Researcher: The target is the PqqA binding protein from Pseudomonadota: MNGPSLATTVVPRVGAGFRLQWEPAQDAHVLLYPEGMVKLNPSAGEIMKRCDGERSLGAIVNELETVFNAQGLHGDVEAFVRMAGQQRWLQWD

The starting nanobody, numbered sequentially, is: QLQLVESGGGLVQAGGSMRLSCAASRNIALDTVGWHRQAPGKQRELVAKIYSTSTDYADSVKGRFTISRDNTKNTVYLQMNSLKVEDTAVYYCAAEDWLTNPLYWGQGTQVTVSS

Here is the predicted structure of the unmutated complex.
């Protein structure tokens, strides 16, 4: 379901009940929760590790555009953040 | 949907160089993109992949092939140096959508290395 866009000023953080962790054996970030874990693909991991409750969505997008030497990532990052919010992987006020 | 179009293949002498291009119909900066090849009578094999800022290569091409990405052009390249007759194959570009995970393939481009 495509809702209204998220404000660039939202400040996402890893949701209650989840812990983001780097897993060297899997060469990937994972989200740990009581019943299991979610293995994140590389780009999802790069987004999630910047969701620290201090960086705004706009700041996260700016950092990722630098890291990937790319432009126009706002829509993709917002779509991920929204989906992650629906899954409670992320939360914001 | 994602469309991928390979180009740059052709005939080249052993020891020569060639660059393949894979043009995408949308931004692929966040996707995993790879080059695969299929020689006559053989199974398709991964040659190189690029994801985030990382790359992986098949042992048979390490040091000779380089994968790179130009996100301003939605294009992934395979630079092939020191080509050998055994590199002869149809080369395919494949991309995995990073968010939804379907895998998309190009139509392939023939690379023929003559001795």
């Amino acid at each position: 379901m495509n809702g209204p866009s998220l404000a660039t000023t939202v400040v996402p953080r890893v949701g209650a009940g989840f812990r983001l962790q780097w897993e060297p054996a899997q060469d990937a970030h994972v989200l740990l929760y009581p019943e299991g874990m979610v293995k994140l693909n590389p780009s999802a991991g790069e987004i999630m590790k910047r969701c620290d409750g201090e960086r705004s969505l706009g700041a996260i997008v700016n950092e990722l555009e630098t890291v990937f030497n790319a432009q126009g990532l706002h829509g993709d990052v917002e779509a991920f953040v929204r989906m992650a919010g629906q899954q409670r992987w992320l939360q914001w006020d | 949907q994602l469309q991928l179009v390979e180009s740059g293949g052709g005939l080249v002498q052993a020891g020569g160089s060639m660059r393949l291009s894979c043009a995408a119909s949308r931004n692929i900066a966040l996707d995993t993109v790879g080059w695969h090849r299929q020689a006559p009578g053989k199974q398709r094999e991964l040659v190189a992949k690029i994801y985030s800022t990382s790359t992986d290569y098949a042992d048979s091409v390490k040091g000779r092939f380089t994968i790179s990405r130009d996100n301003t052009k939605n294009t992934v390249y395979l630079q092939m140096n020191s080509l050998k007759v055994e590199d002869t194959a149809v080369y395919y570009c494949a991309a995995e959508d990073w968010l939804t995970n379907p895998l998309y393939w190009g139509q392939g481009t023939q690379v023929t290395v003559s001795s």

Modeller: Every structure and outcome here is computed rather than measured.

Researcher: The first step combines p.Tyr51Leu, p.Ser52Asn and p.Leu99Phe. In the binder's CDR2, Tyr51 rests on target Pro42 and Ser52 on target Phe68, while Leu99 in CDR3 meets target Phe80. Does this help or hurt?

Modeller: It hurts predicted binding badly. The variant cannot be placed reliably on the target, so no single mutation can be blamed.

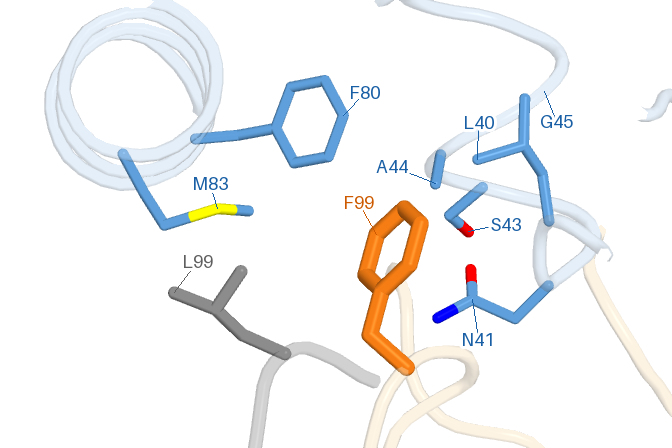
Binder p.Leu99Phe laid onto the earlier pose, with the old side chain gray, the new one orange and target residues, including Phe80 and Met83, blue. Here and below, any dashes link polar atoms that lie close in one sampled model; a bond that most other predictions lack is treated as absent in the text.

Researcher: Tell me whether p.Ser52Met alone, at the serine against target Phe68, improves the starting design's predicted affinity.

Modeller: No, predicted affinity drops. No dependable pose emerges, though methionine may be too long for this spot.

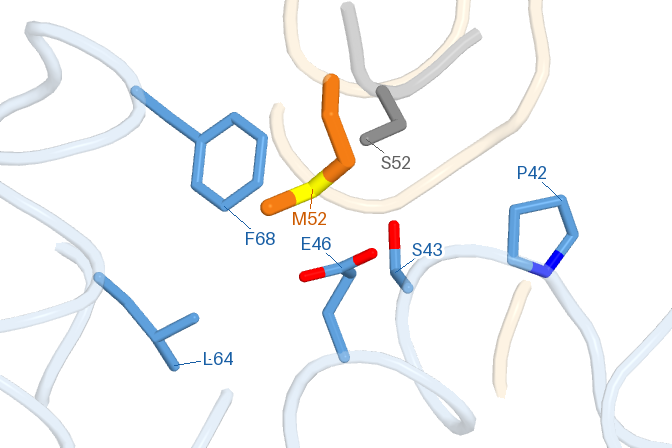
Binder p.Ser52Met near target Ser43, Leu64 and Phe68.

Researcher: In CDR1, Asn27 hydrogen-bonds to the backbone of target Gln71. Binder Leu30 contacts target Ser43, Phe68, Leu73 and Asp76, and its backbone bonds to Ser43. Will the target be bound less tightly after p.Asn27Met and p.Leu30Ile, plus p.Tyr51Trp beside target Pro42?

Modeller: Yes, far less tightly, by prediction. With no trustworthy pose, contacts cannot say why. The starting design remains the running best.

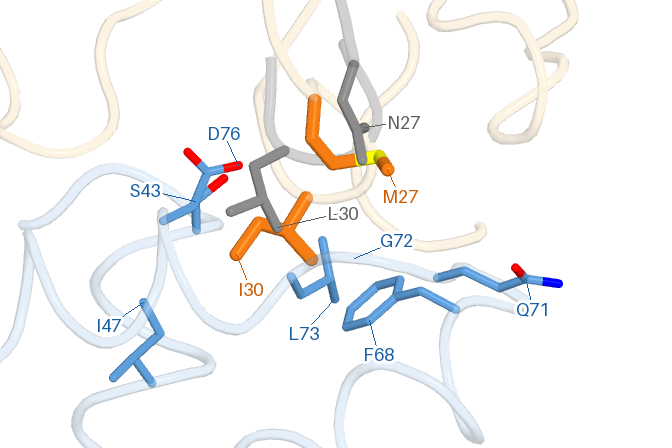
Binder p.Leu30Ile and p.Asn27Met near target Phe68, Gln71 and Leu73.

Researcher: Could p.Leu30Met, p.Tyr51Phe and p.Trp98Phe boost binding? The first two revisit the contacts around target Phe68 and Pro42. Trp98, in CDR3, lies against target Ser43, Ala44, Ile47, Asp76 and Phe80, with its backbone bonded to Asn41.

Modeller: Yes, predicted binding rises greatly, and this becomes the running best. Met30 adds target Ile47 and Val77 but leaves Asp76, Phe51 adds Ser43 and Phe68, and Phe98 gives up Ala44 and Ile47. Binder Ser52 and Asn71 gain hydrogen bonds to the target backbone at Val67 and Asn69 respectively, and Leu99 reaches target Ala79. The binder seems to seat more snugly, though this step cannot assign credit.

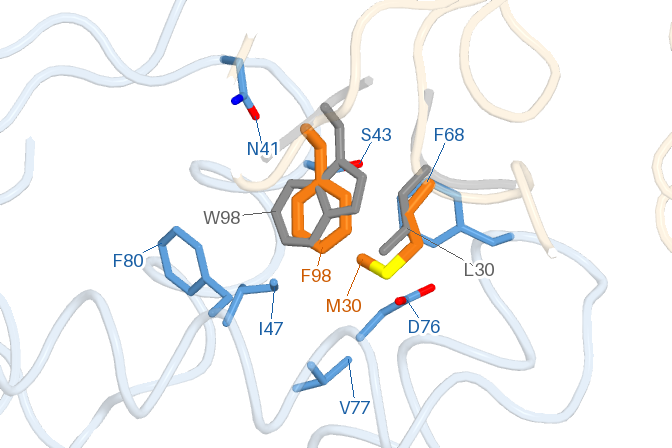
Binder p.Trp98Phe and p.Leu30Met near target Ile47, Val77 and Phe80.

Researcher: Binder Phe98 now touches target Ser43, Asp76 and Phe80. Does the reversal, p.Phe98Trp, impair binding?

Modeller: Yes, modelled binding is severely impaired. Tryptophan regains target Ile47 and Phe51 picks up target Glu46, but both new hydrogen bonds vanish, along with Met30's contact with target Val77. The larger ring probably shifts the binder enough to disturb its other loops.

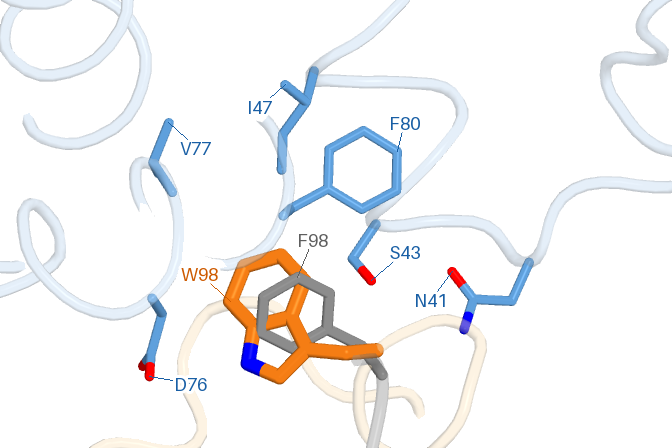
Binder p.Phe98Trp near target Ile47, Asp76 and Phe80.

Researcher: In the running best, Ser52 bonds to the backbone of target Val67 and leans on Phe68. Does p.Ser52Gly help or hurt?

Modeller: It hurts predicted binding greatly. Glycine has no hydroxyl to make that bond and only grazes Phe68. Again Phe51 gains target Glu46 and Met30 loses target Val77. The serine appears to anchor CDR2.

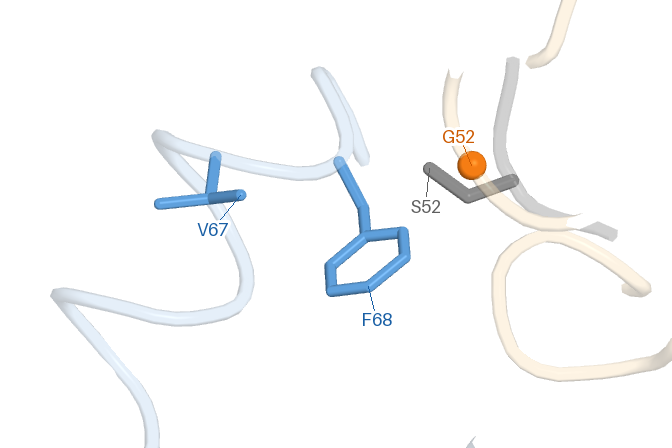
Binder p.Ser52Gly near target Val67 and Phe68.

Researcher: Tell me whether p.Met30Leu, p.Ser52Phe and p.Phe98Ser together improve predicted affinity. The old residues' target partners include Val77, Val67 and Phe80, respectively.

Modeller: No, predicted affinity drops sharply, and no reliable pose remains. Crowding at binder position 52 and lost aromatic packing at 98 are both plausible, but cannot be separated here.

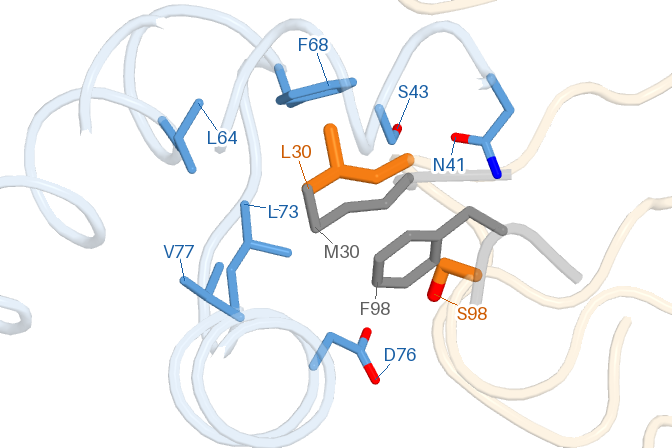
Binder p.Met30Leu and p.Phe98Ser laid onto the earlier pose, near target Ser43, Phe68 and Asp76.

Researcher: Binder Asn27 bonds to target Gln71, Thr32 in CDR1 brushes target Pro42, and Leu99 covers target Ala79 and Phe80. Will the target be bound less tightly after p.Asn27Asp, p.Thr32Ile and p.Leu99Ile?

Modeller: Yes, much less tightly, as modelled. The mutations add a negative charge, remove a hydroxyl and move a branch point, but the pose is too uncertain to show which matters.

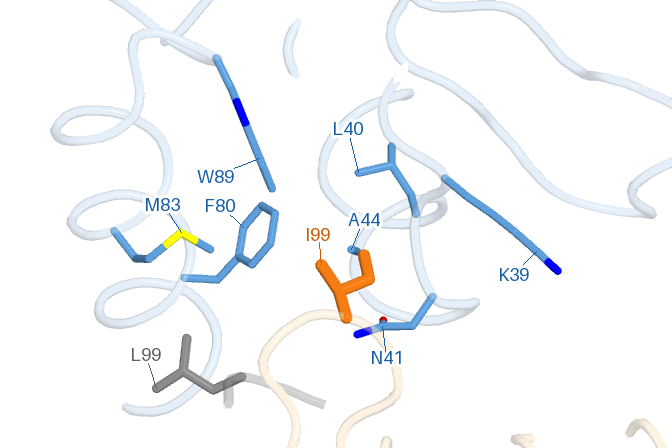
Binder p.Leu99Ile laid onto the earlier pose, near target Phe80, Met83 and Trp89.

Researcher: Pro102 in CDR3 has no consistent contact with the target. Could p.Pro102Gly boost binding?

Modeller: Yes, it is predicted to, and it joins the running best. Glycine makes no lasting contact either, so contacts don't explain the gain. A freer backbone may let CDR3 settle better.

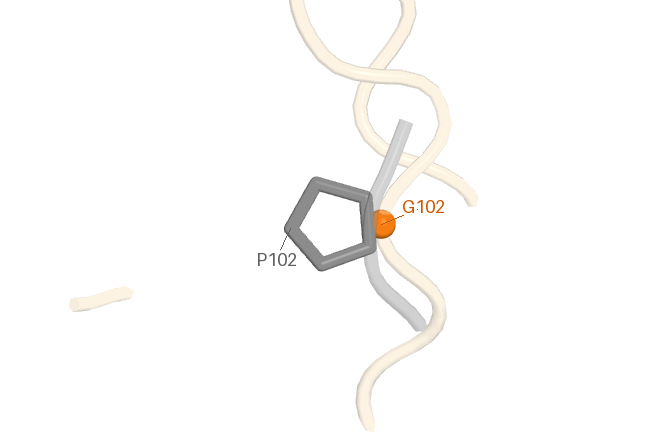
Binder p.Pro102Gly, with no target residue close enough to draw.

Researcher: Binder Phe51 sits against target Pro42, Ser43 and Phe68. Does p.Phe51His impair binding?

Modeller: No, it improves predicted binding and is carried forward. Histidine still lies against Pro42 and Phe68, and hydrogen-bonds to both the backbone and side chain of Ser43. A ring bearing nitrogens seems suited to this partly polar patch.

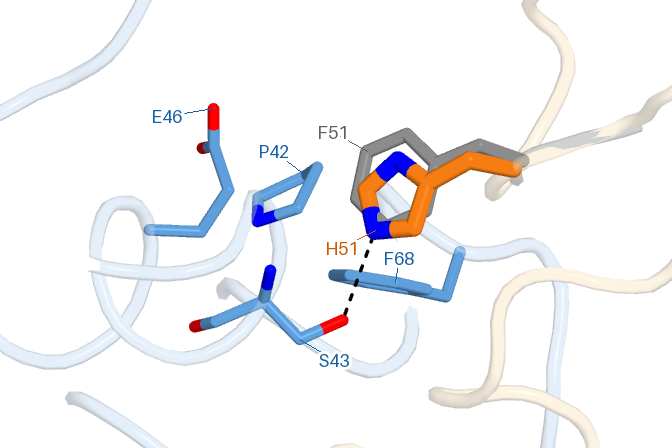
Binder p.Phe51His near target Pro42, Ser43 and Phe68.

Researcher: Ala29 in CDR1 only skims target Phe68, Ala70 and Leu73. Does p.Ala29Phe help or hurt?

Modeller: It hurts computed binding badly, leaving no convincing pose. There is probably room for a methyl group here but not a ring.

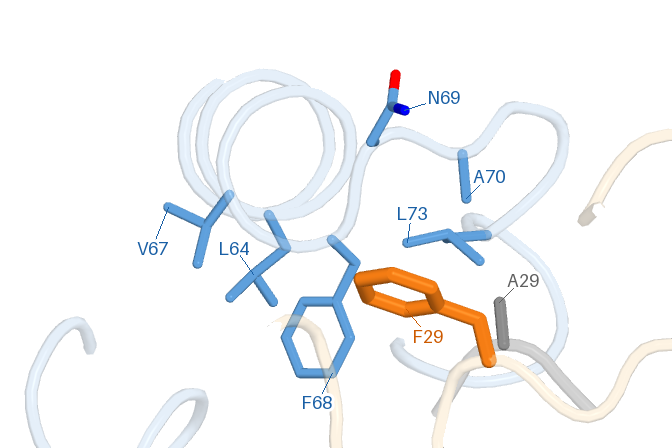
Binder p.Ala29Phe laid onto the earlier pose, near target Phe68, Ala70 and Leu73.

Researcher: Binder Met30 touches target Ser43, Ile47, Phe68, Leu73 and Val77. Tell me whether p.Met30Leu improves predicted affinity.

Modeller: No, predicted affinity is about steady, and the running best keeps methionine. Leucine retains the backbone bond to Ser43 but loses Ile47 and Val77, while binder Phe98 takes up Ile47. Either hydrophobic side chain seems adequate.

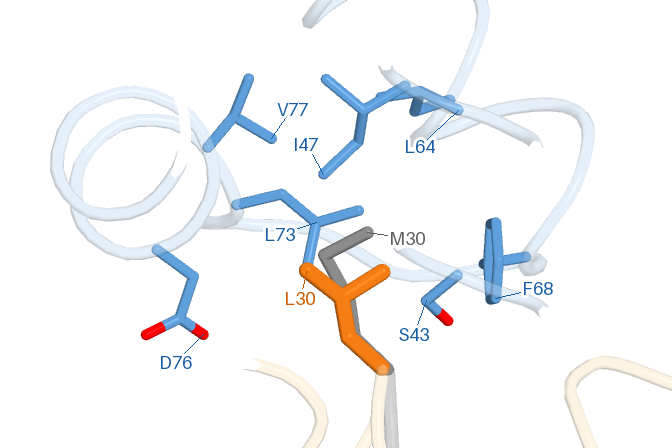
Binder p.Met30Leu near target Ile47, Phe68 and Val77.

Researcher: Binder Asn27 now just grazes target Gln71, Gly72 and Leu73. Ser52 still bonds to target Val67, and Phe98 meets target Ser43, Asp76 and Phe80. Will the target be bound less tightly after p.Asn27Met, p.Ser52Thr and p.Phe98Leu?

Modeller: Yes, far less tightly in the prediction. Met27 settles on target Gly72 and Leu73, Leu98 adds target Ala44, and binder Thr53 reaches target Glu46. But Thr52 lacks the Val67 bond, and framework Asn71 loses target Asn69 and Ala70. The added packing apparently cannot replace that hold.

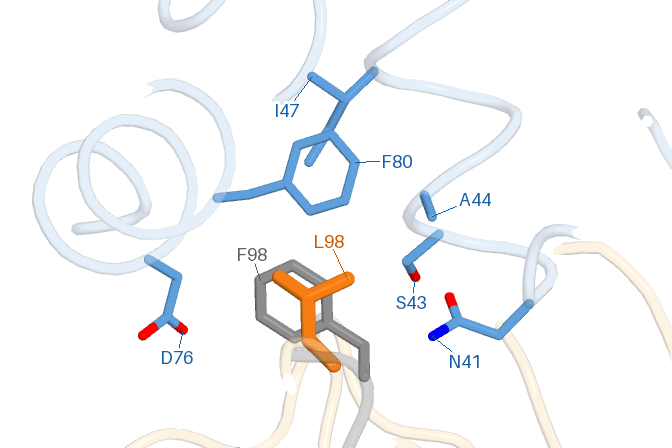
Binder p.Phe98Leu near target Ser43, Ala44 and Phe80.

Researcher: Could p.Leu99Ile alone, at the leucine over target Ala79 and Phe80, boost binding?

Modeller: No, binding is expected to stay about level, so leucine remains. Isoleucine keeps both contacts and adds target Met83, while Phe98 gains target Ile47. This hydrophobic helix surface seems to accept either isomer.

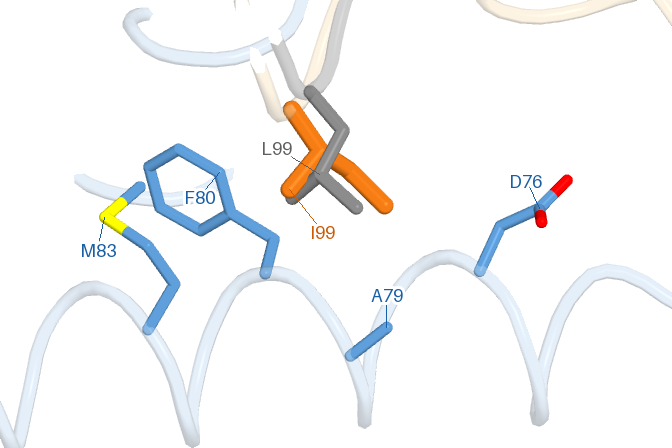
Binder p.Leu99Ile near target Ala79, Phe80 and Met83.

Researcher: Does p.Ser52Phe alone, replacing the serine that holds target Val67 and Phe68, impair binding?

Modeller: Yes, predicted binding is impaired. The ring touches Phe68 but cannot make the Val67 bond. Binder His51 and Met30 both lose Phe68, and Met30 trades target Val77 for Asp76, suggesting that the bulk displaces its neighbours.

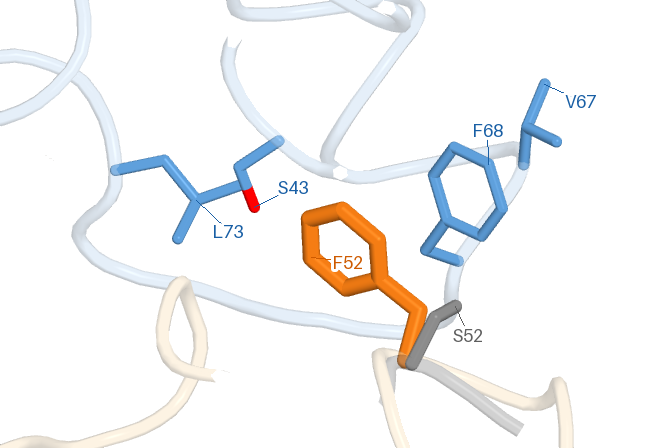
Binder p.Ser52Phe near target Val67, Phe68 and Leu73.

Researcher: Does p.Phe98Leu by itself, removing the ring against target Ser43, Asp76 and Phe80, help or hurt?

Modeller: It hurts predicted binding. Leucine keeps those partners and adds target Ala44 and Ile47, and Asn27 regains its bond to target Gln71, so the contacts don't explain the loss. A flat ring may simply fit better.

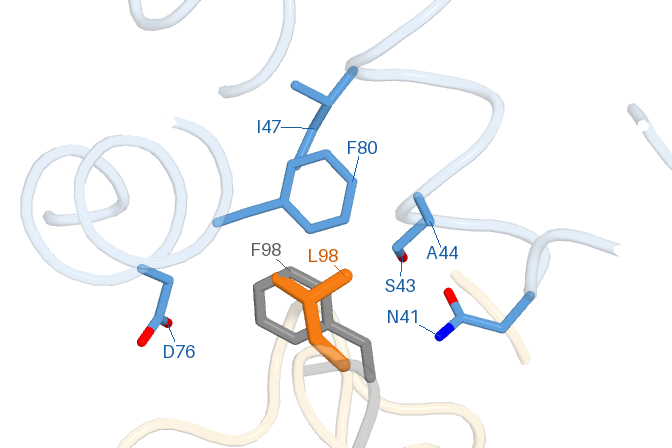
Binder p.Phe98Leu near target Ile47, Asp76 and Phe80.

Researcher: Binder His51 bonds to target Ser43 and rests on Pro42 and Phe68. Tell me whether p.His51Gly improves predicted affinity.

Modeller: No, predicted affinity drops. Glycine makes no stable contact. Binder Ser52 switches its bond from target Val67 to Ser43, and binder Asn71 and Asn101 lose bonds to target Asn69 and Asn41. Asn27 and Thr53 gain target Gln71 and Glu46, seemingly too little to compensate. Histidine probably also keeps its neighbours aligned.

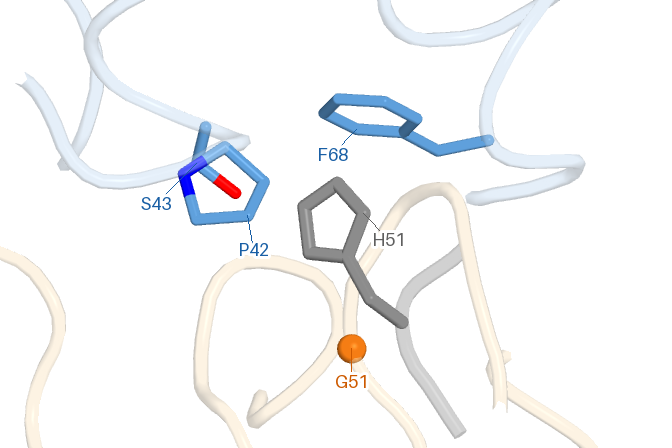
Binder p.His51Gly near target Pro42, Ser43 and Phe68.

Researcher: Which design is best overall?

Modeller: The one carrying p.Leu30Met, p.Tyr51His, p.Trp98Phe and p.Pro102Gly, with a confidently modelled interface and far better predicted binding than the start: QLQLVESGGGLVQAGGSMRLSCAASRNIAMDTVGWHRQAPGKQRELVAKIHSTSTDYADSVKGRFTISRDNTKNTVYLQMNSLKVEDTAVYYCAAEDFLTNGLYWGQGTQVTVSS

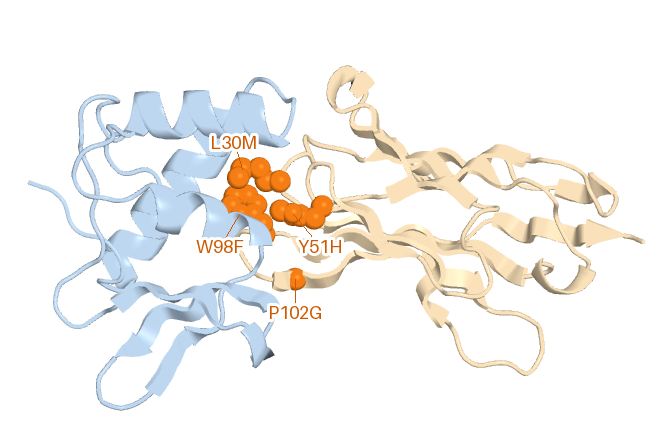
The whole final complex, with the target pale blue, the binder pale orange and side chains that differ from the start as orange spheres.

Researcher: What does this target want from a binder?

Modeller: The predictions favor methionine or leucine at binder position 30, against target Phe68 and Leu73, and histidine at 51, combining packing with hydrogen bonds to target Ser43. They favor a small serine at 52 and retain Asn71, both bonding to the target backbone from Val67 to Asn69. In CDR3, they prefer phenylalanine at 98 and leucine or isoleucine at 99 over target Phe80, with flexible glycine at 102. Binder Asn101 and the backbone of Phe98 hold target Asn41.

They disfavor a bulky ring at 29, glycine at 51, enlarging or removing the side chain at 52, and tryptophan or leucine at 98. Fit and preserved hydrogen bonds appear to matter more than extra contacts.